Biochemist: An aspartate on a target helix, just past a proline-containing loop, stands out at this site. The target is an ImmA/IrrE family metallo-endopeptidase from Holdemania: MIYQFVVATLHNYSDTPVPEILKDENIQLRYDAIMNDGPTDGRLLISQYSKKIFLKNNLPPPREQFVILHELGHYFLEYKNDILHLSSTELGGRMEWQATLFAALYLLKNKEPGSPIIDYLQLNGCPKNTACKVYDYLSDLATCEISP

The starting antibody Fv, numbered sequentially along each chain, is: VH: DVQLQESGPSLVKPSQTLSLTCSVTGDSVTNRFWSWIRKFPGNRLEYMGYVSYSGNIYYNPSLKSRISITRDTSKNQYYLDLNSVTTEDTATYYCANTARGYWGQGTLVTVSA VL: DIVLTQSPATLSVTPGNSVSLSCRASQSVFNDLHWYQQKSHESPRLLIKAASTRASGIPSRFSGSGSGTDFTLSINSVETEDFGMYFCQQSLFEPFTFGGGTKLEIK

Modelled complex:
Amino acid sequence: MIYQFVVATLHNYSDTPVPEILKDENIQLRYDAIMNDGPTDGRLLISQYSKKIFLKNNLPPPREQFVILHELGHYFLEYKNDILHLSSTELGGRMEWQATLFAALYLLKNKEPGSPIIDYLQLNGCPKNTACKVYDYLSDLATCEISP
Amino acid sequence: DVQLQESGPSLVKPSQTLSLTCSVTGDSVTNRFWSWIRKFPGNRLEYMGYVSYSGNIYYNPSLKSRISITRDTSKNQYYLDLNSVTTEDTATYYCANTARGYWGQGTLVTVSA
Amino acid sequence: DIVLTQSPATLSVTPGNSVSLSCRASQSVFNDLHWYQQKSHESPRLLIKAASTRASGIPSRFSGSGSGTDFTLSINSVETEDFGMYFCQQSLFEPFTFGGGTKLEIK
């Protein structure tokens, strides 16, 4: 179950500020103006020498936060769990969804109770269409009797 | 110290548009989501809709296309328009932020011929 | 739509006694369930947010518990000022809904 997998992975990090997570995991942020004209806002690159998240240098701060969290989702859910197993598959859509859900659930921990989910995610850099998909997913889980 | 105050007519004829204003003091209409809620005779509460931090709008599907919620950031106000009213729209109308427990005093609107 | 069913509809109590009010959701709202009090001719007053957190200025005799679908508001040693209507409310999933209310009245 994707939800339980993401929540279990988040358990160790949801109370840790993003800068501290990056420091603890030895992940460097690199800002690259050449990316500004491209379709990708951020990308995780891991080599034998370094772990880096490359970012556009013109992202609004909320968007940058979301992109970093999304790439941390790839890191914790994919790299830290089984890099050989993941690198041999073409499950890109599922992996992107898992990373998105990781970012969204991290952010929703700090949402004021009783305030709207979709608006809060948008304020924290999540595109509206993506925020709506997260909302629909959580709503569907609630109807399927899955306990949080 | 946040305060909300409803204003508008107390009597509206069937088929007309009910228009209410909520004046917000002590906070900006852009800092929170702001709601319209109504209480029918018999103590039934209905959440009508909200305008959010970023200006996103939510309407209860039960009100379909009859409802409009807007805001004016320069006046620090937000508004309710409910079109094509019937006697079933007779209720006390509240502006509110339900997450923070901020409520106006409420205004009774009667729909009758 | 998430239906919030409150029971009992009316609860008669002698001041000084303790009571519990129930709210049952038709599907999980996790812990995002709120309790309001409304007295005659007054606006609703937030008592409990997120199932169990007392709102600012709310006396400690009010407490909330529960998660998922079953929630309880408890009032220890009811005072005469506590009589009125009590509503539960969820704002997690649209459309946002209120329970039908419990009337707390003097016995």

Structural biologist: That is target D119. Binder residues are labelled heavy or light. All structures and outcomes here are computed, and none is measured.

Biochemist: Light L92 rests against target I117. Could L92F cost the binder some grip?

Structural biologist: Yes, the predicted grip loosens. Phenylalanine also reaches target L138, but light D32 loses its hold on the loop. The ring may crowd its neighbours.

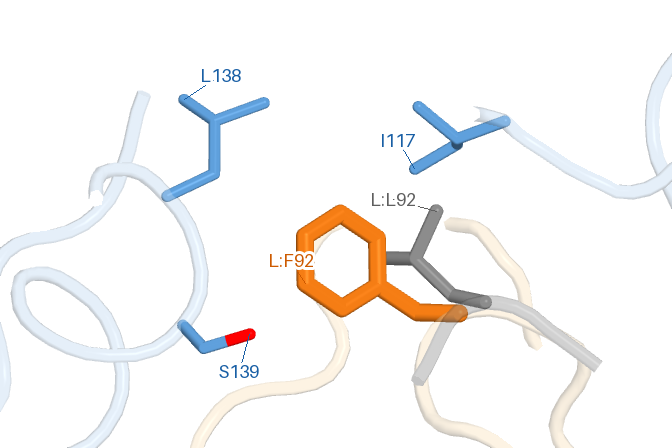
Light L92F near target I117 and L138, with the old side chain gray, the new one orange and target residues blue. Each close-up shows one of several predicted models, with close polar atoms joined by dashes; the text counts only contacts that most of the models share.

Biochemist: Light F93 lies along target Y135, L138, S139 and A142. Is F93W a help, a hindrance or neither?

Structural biologist: Neither, by prediction, so phenylalanine stays. Tryptophan keeps those contacts and adds I117, suggesting that either ring covers this helical face adequately.

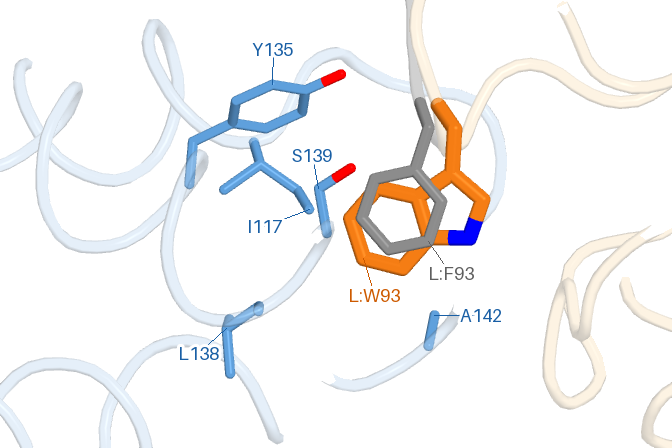
Light F93W beside target I117, Y135 and L138.

Biochemist: Consider heavy Y53V, where tyrosine touches target D119 and L123. Does it raise, lower or preserve binding?

Structural biologist: It raises predicted binding and enters the working design. Valine keeps L123, and heavy S54 gains a backbone hydrogen bond to D119. Less bulk probably lets this loop settle around the aspartate.

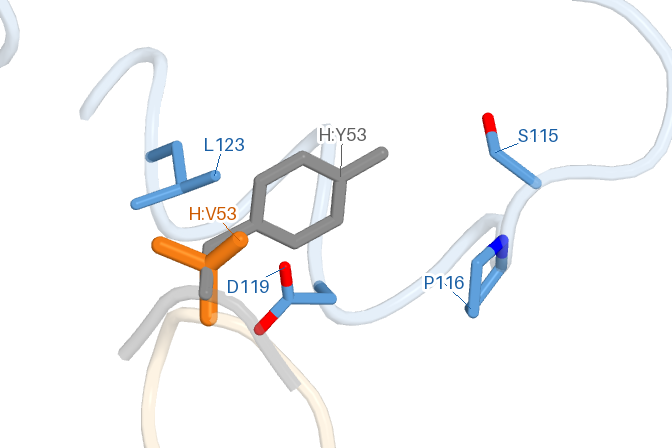
Heavy Y53V with target D119 and L123.

Biochemist: Heavy R100 forms a salt bridge with target E112, light Q27 touches T143, and light S28 grazes A142 and I146. Does heavy R100K with light Q27T/S28Y gain or lose affinity?

Structural biologist: It gains predicted affinity, and all three changes carry forward. Lysine keeps the bridge, threonine meets A142, and tyrosine lies against A142 and E145, with a backbone hydrogen bond to A142. Light K49 also pairs with E112, and light E94 adds a hydrogen bond to target Y135. Broader coverage may help, but no single change can take credit.

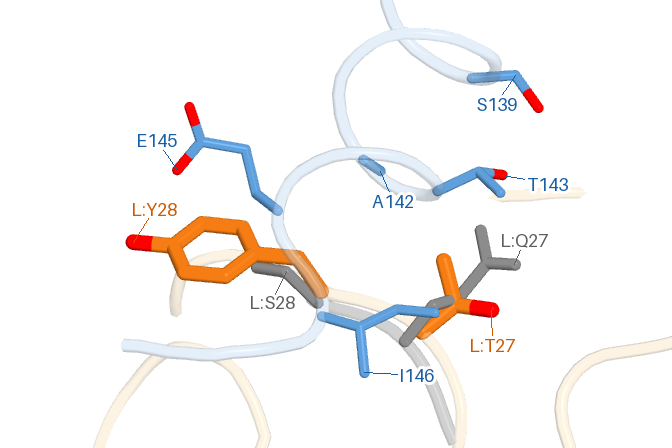
Light Q27T/S28Y near target A142, T143 and E145.

Biochemist: Back to light F93 on the Y135 helix. True or false: with F93L, the binder binds less well than the working design.

Structural biologist: True, far less well in the prediction. Leucine keeps target Y135 and S139 but loses L138 and A142. It apparently cannot span what a ring does.

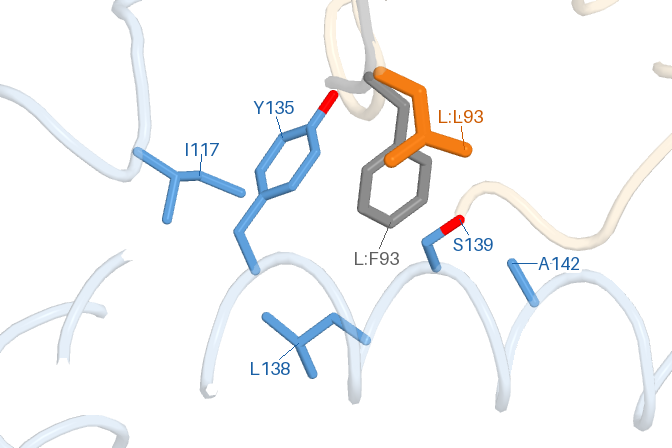
Light F93L beside target Y135, L138 and A142.

Biochemist: Good or bad for binding: light F93E, on that same face?

Structural biologist: Predicted to be very bad. No reliable pose emerges, so I cannot describe contacts. A carboxylate is probably costly to bury against this largely nonpolar patch.

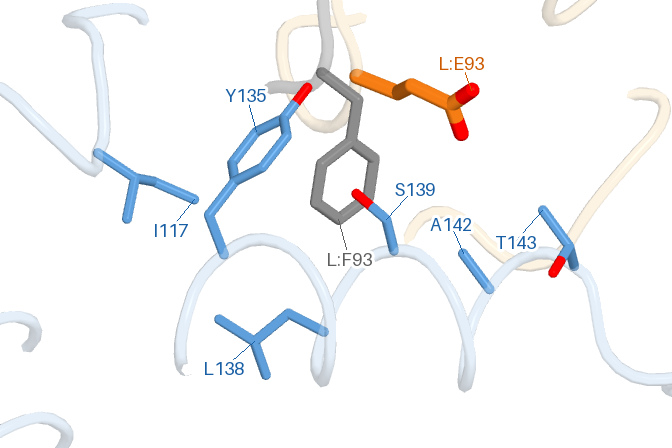
Light F93E with target Y135, L138 and A142.

Biochemist: Light E94 hydrogen-bonds to target Y135 through backbone and side chain. Could E94L cost some grip?

Structural biologist: Yes, the modelled grip loosens. Only the backbone bond survives. Leucine has no polar tip, which plausibly explains the loss.

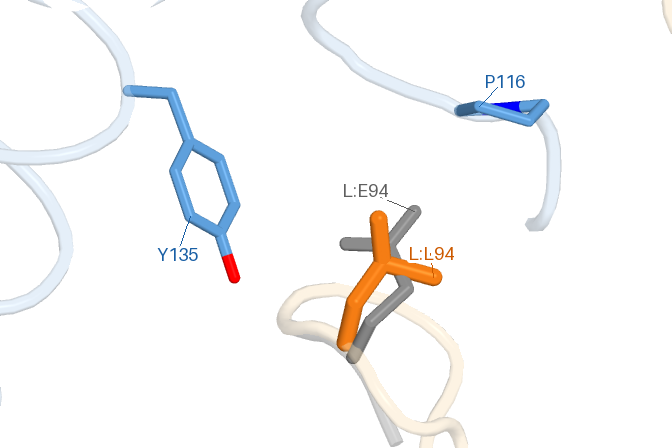
Light E94L near target P116 and Y135.

Biochemist: Heavy Y50 sits against target P116. What is your verdict on Y50M?

Structural biologist: A large predicted hindrance. Methionine still touches P116, but the bridge from light K49 to target E112 disappears. Aromatic faces suit proline rings, and a flexible chain may support this one less well.

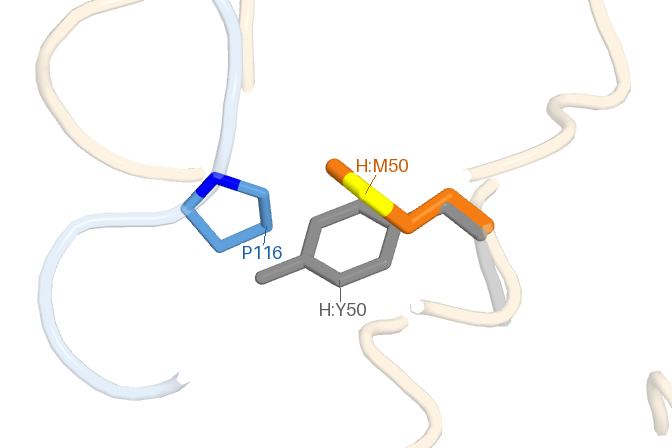
Heavy Y50M against target P116.

Biochemist: Consider heavy V53F with light T27Q/Y28S. The valine touches target L123 and its backbone bonds to D119; the light pair covers A142 and E145. What happens to binding?

Structural biologist: The changes lower it, by prediction. Phenylalanine touches D119 and L123 without that backbone bond. Glutamine returns to T143, and serine keeps A142 but loses E145. Either chain could be responsible.

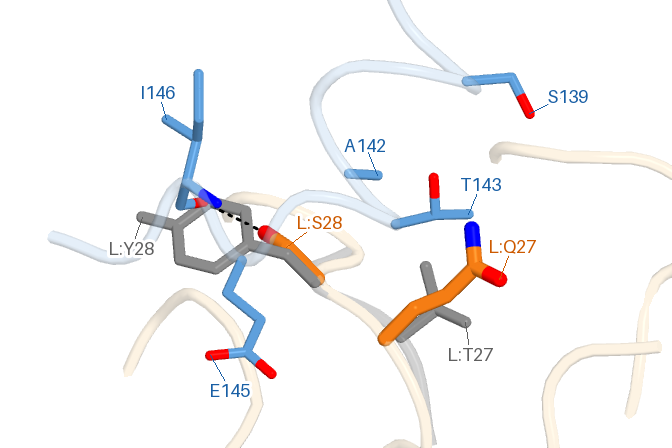
Light T27Q/Y28S near target A142, T143 and E145.

Biochemist: Heavy S54 hydrogen-bonds to target D119, light Y28 covers A142 and E145, and light E94 bonds to Y135. Does heavy S54L with light Y28R/E94G gain or lose affinity?

Structural biologist: It loses predicted affinity. Backbone bonds persist, and leucine touches D119, Q122 and L123. But the side-chain bonds to D119 and Y135 go, as does the tyrosine's packing. Any of these losses might matter.

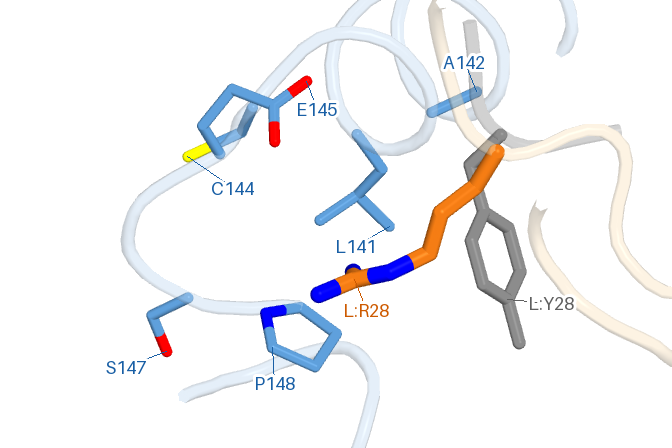
Light Y28R near target A142 and E145.

Biochemist: Heavy V53 again, beside target D119 and L123. True or false: V53W binds less well than the working design.

Structural biologist: True, as modelled. Tryptophan touches both but loses the backbone bond to D119. With tyrosine and phenylalanine, that suggests rings fit here less comfortably than valine.

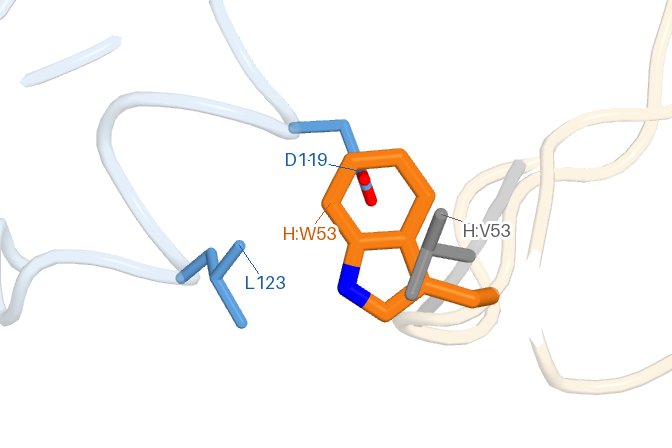
Heavy V53W with target D119 and L123.

Biochemist: Heavy F33 touches target S115 and P116, heavy Y50 touches P116, and light F96 skims G114. Good or bad: heavy F33I/Y50F with light F96L?

Structural biologist: Very bad, computationally, with no trustworthy pose. Altering the aromatics around the loop may dismantle its cradle, though their effects cannot be separated.

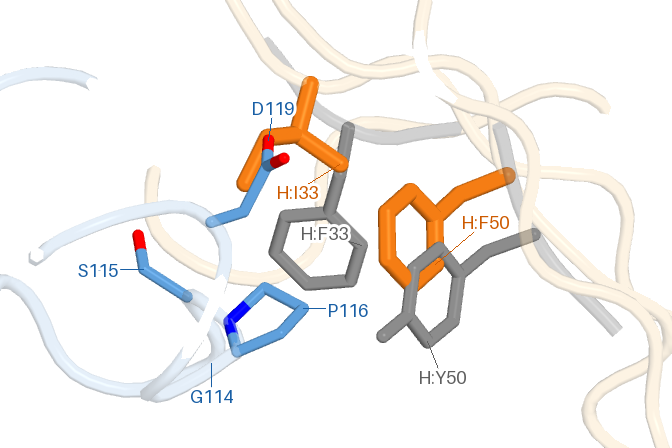
Heavy F33I/Y50F near target S115 and P116.

Biochemist: Heavy Y50 meets target P116, light framework residue K49 pairs with E112, and light A50 touches P113. Could heavy Y50I with light K49T/A50D cost some grip?

Structural biologist: Yes, the predicted grip loosens greatly, and the pose shifts. Isoleucine keeps P116, threonine trades the salt bridge for contact with P113, and aspartate hardly reaches P113. Heavy-chain bonds to D119 and Q122 also go. Losing a ring and adding negative charge near E112 could both contribute.

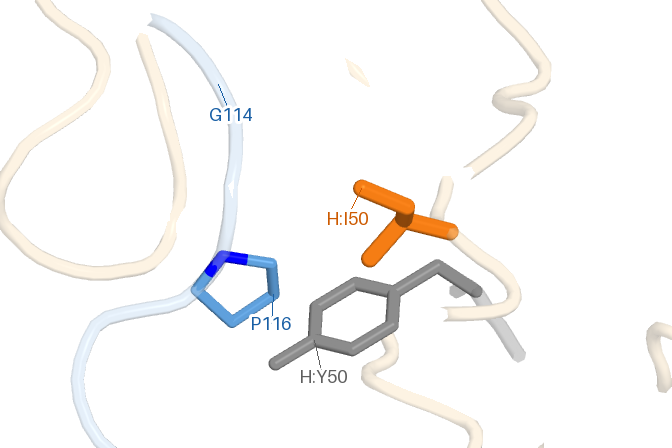
Heavy Y50I near target G114 and P116.

Biochemist: Heavy A99 touches target E112 and G114, light S91 touches G114, and light L92 meets I117. Your verdict on heavy A99G with light S91E/L92M?

Structural biologist: A major hindrance in the prediction. Glycine only brushes P113, while glutamate and methionine keep the old partners. Losing alanine's methyl or crowding a charge against G114 might unsettle the loop.

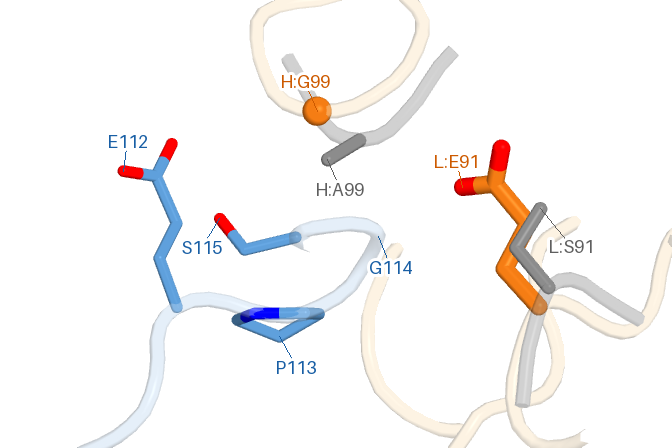
Heavy A99G and light S91E around target E112, P113 and G114.

Biochemist: Consider heavy F33I/S52Y with light S91N. Those positions meet target S115 and P116, hydrogen-bond to D119, and touch G114, respectively. Is binding raised, lowered or preserved?

Structural biologist: Sharply lowered, as computed. Isoleucine loses S115, and asparagine keeps G114. Tyrosine touches P116, D119 and L123, but heavy 52, 53 and 54 all lose their hydrogen bonds to D119. Bulk may disrupt that network, though no change is isolated.

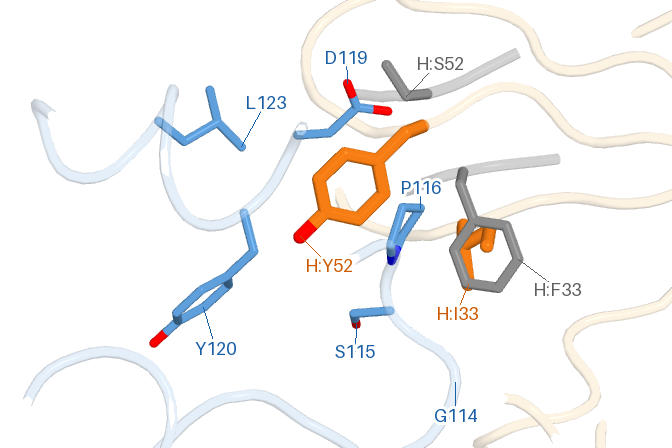
Heavy F33I/S52Y near target P116, D119 and L123.

Biochemist: Light D32 touches target P113 and hydrogen-bonds to the G114 backbone. Does D32L gain or lose affinity?

Structural biologist: It loses much predicted affinity, and no dependable pose results. Leucine's side chain cannot accept a hydrogen bond, so the loop probably loses an anchor.

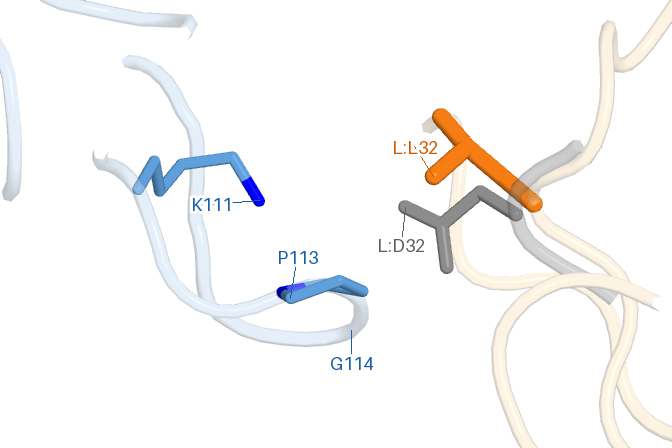
Light D32L laid onto the earlier design's pose, near target K111, P113 and G114.

Biochemist: Which design comes out best?

Structural biologist: The one carrying heavy Y53V/R100K and light Q27T/S28Y, predicted to bind far better than the start, with a confidently modelled interface: VH: DVQLQESGPSLVKPSQTLSLTCSVTGDSVTNRFWSWIRKFPGNRLEYMGYVSVSGNIYYNPSLKSRISITRDTSKNQYYLDLNSVTTEDTATYYCANTAKGYWGQGTLVTVSA VL: DIVLTQSPATLSVTPGNSVSLSCRASTYVFNDLHWYQQKSHESPRLLIKAASTRASGIPSRFSGSGSGTDFTLSINSVETEDFGMYFCQQSLFEPFTFGGGTKLEIK

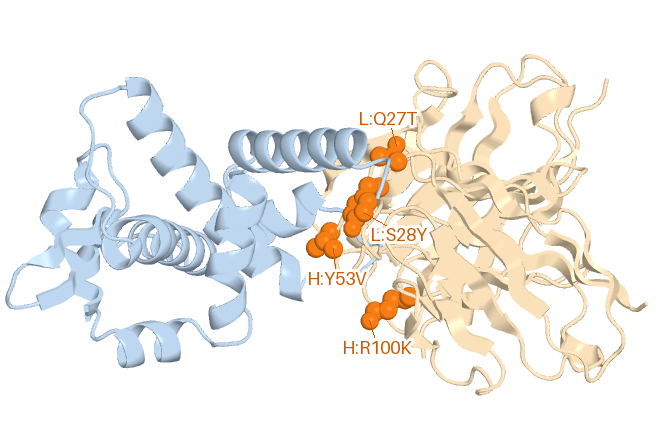
The whole final complex, with the target pale blue, the binder pale orange and side chains that differ from the start as orange spheres.

Biochemist: What does this target want from a binder?

Structural biologist: The predictions favor holding its E112 to P116 loop with aspartate at light 32 and tyrosine at heavy 50. Around D119 they favor compact valine at heavy 53, among the polar heavy S52, S54 and N56. The Y135 helix wants an aromatic ring at light 93 and a hydrogen-bonding partner at light 94, while leucine suits light 92 better than phenylalanine.

Less certainly, because they change only in groups, the predictions favor heavy F33, small residues at heavy 99 and light 91, positive charges near target E112, and light T27 and Y28 at the helix end. They argue against rings at heavy 53, leucine or glutamate at light 93, and trading hydrogen-bonding side chains for greasy ones.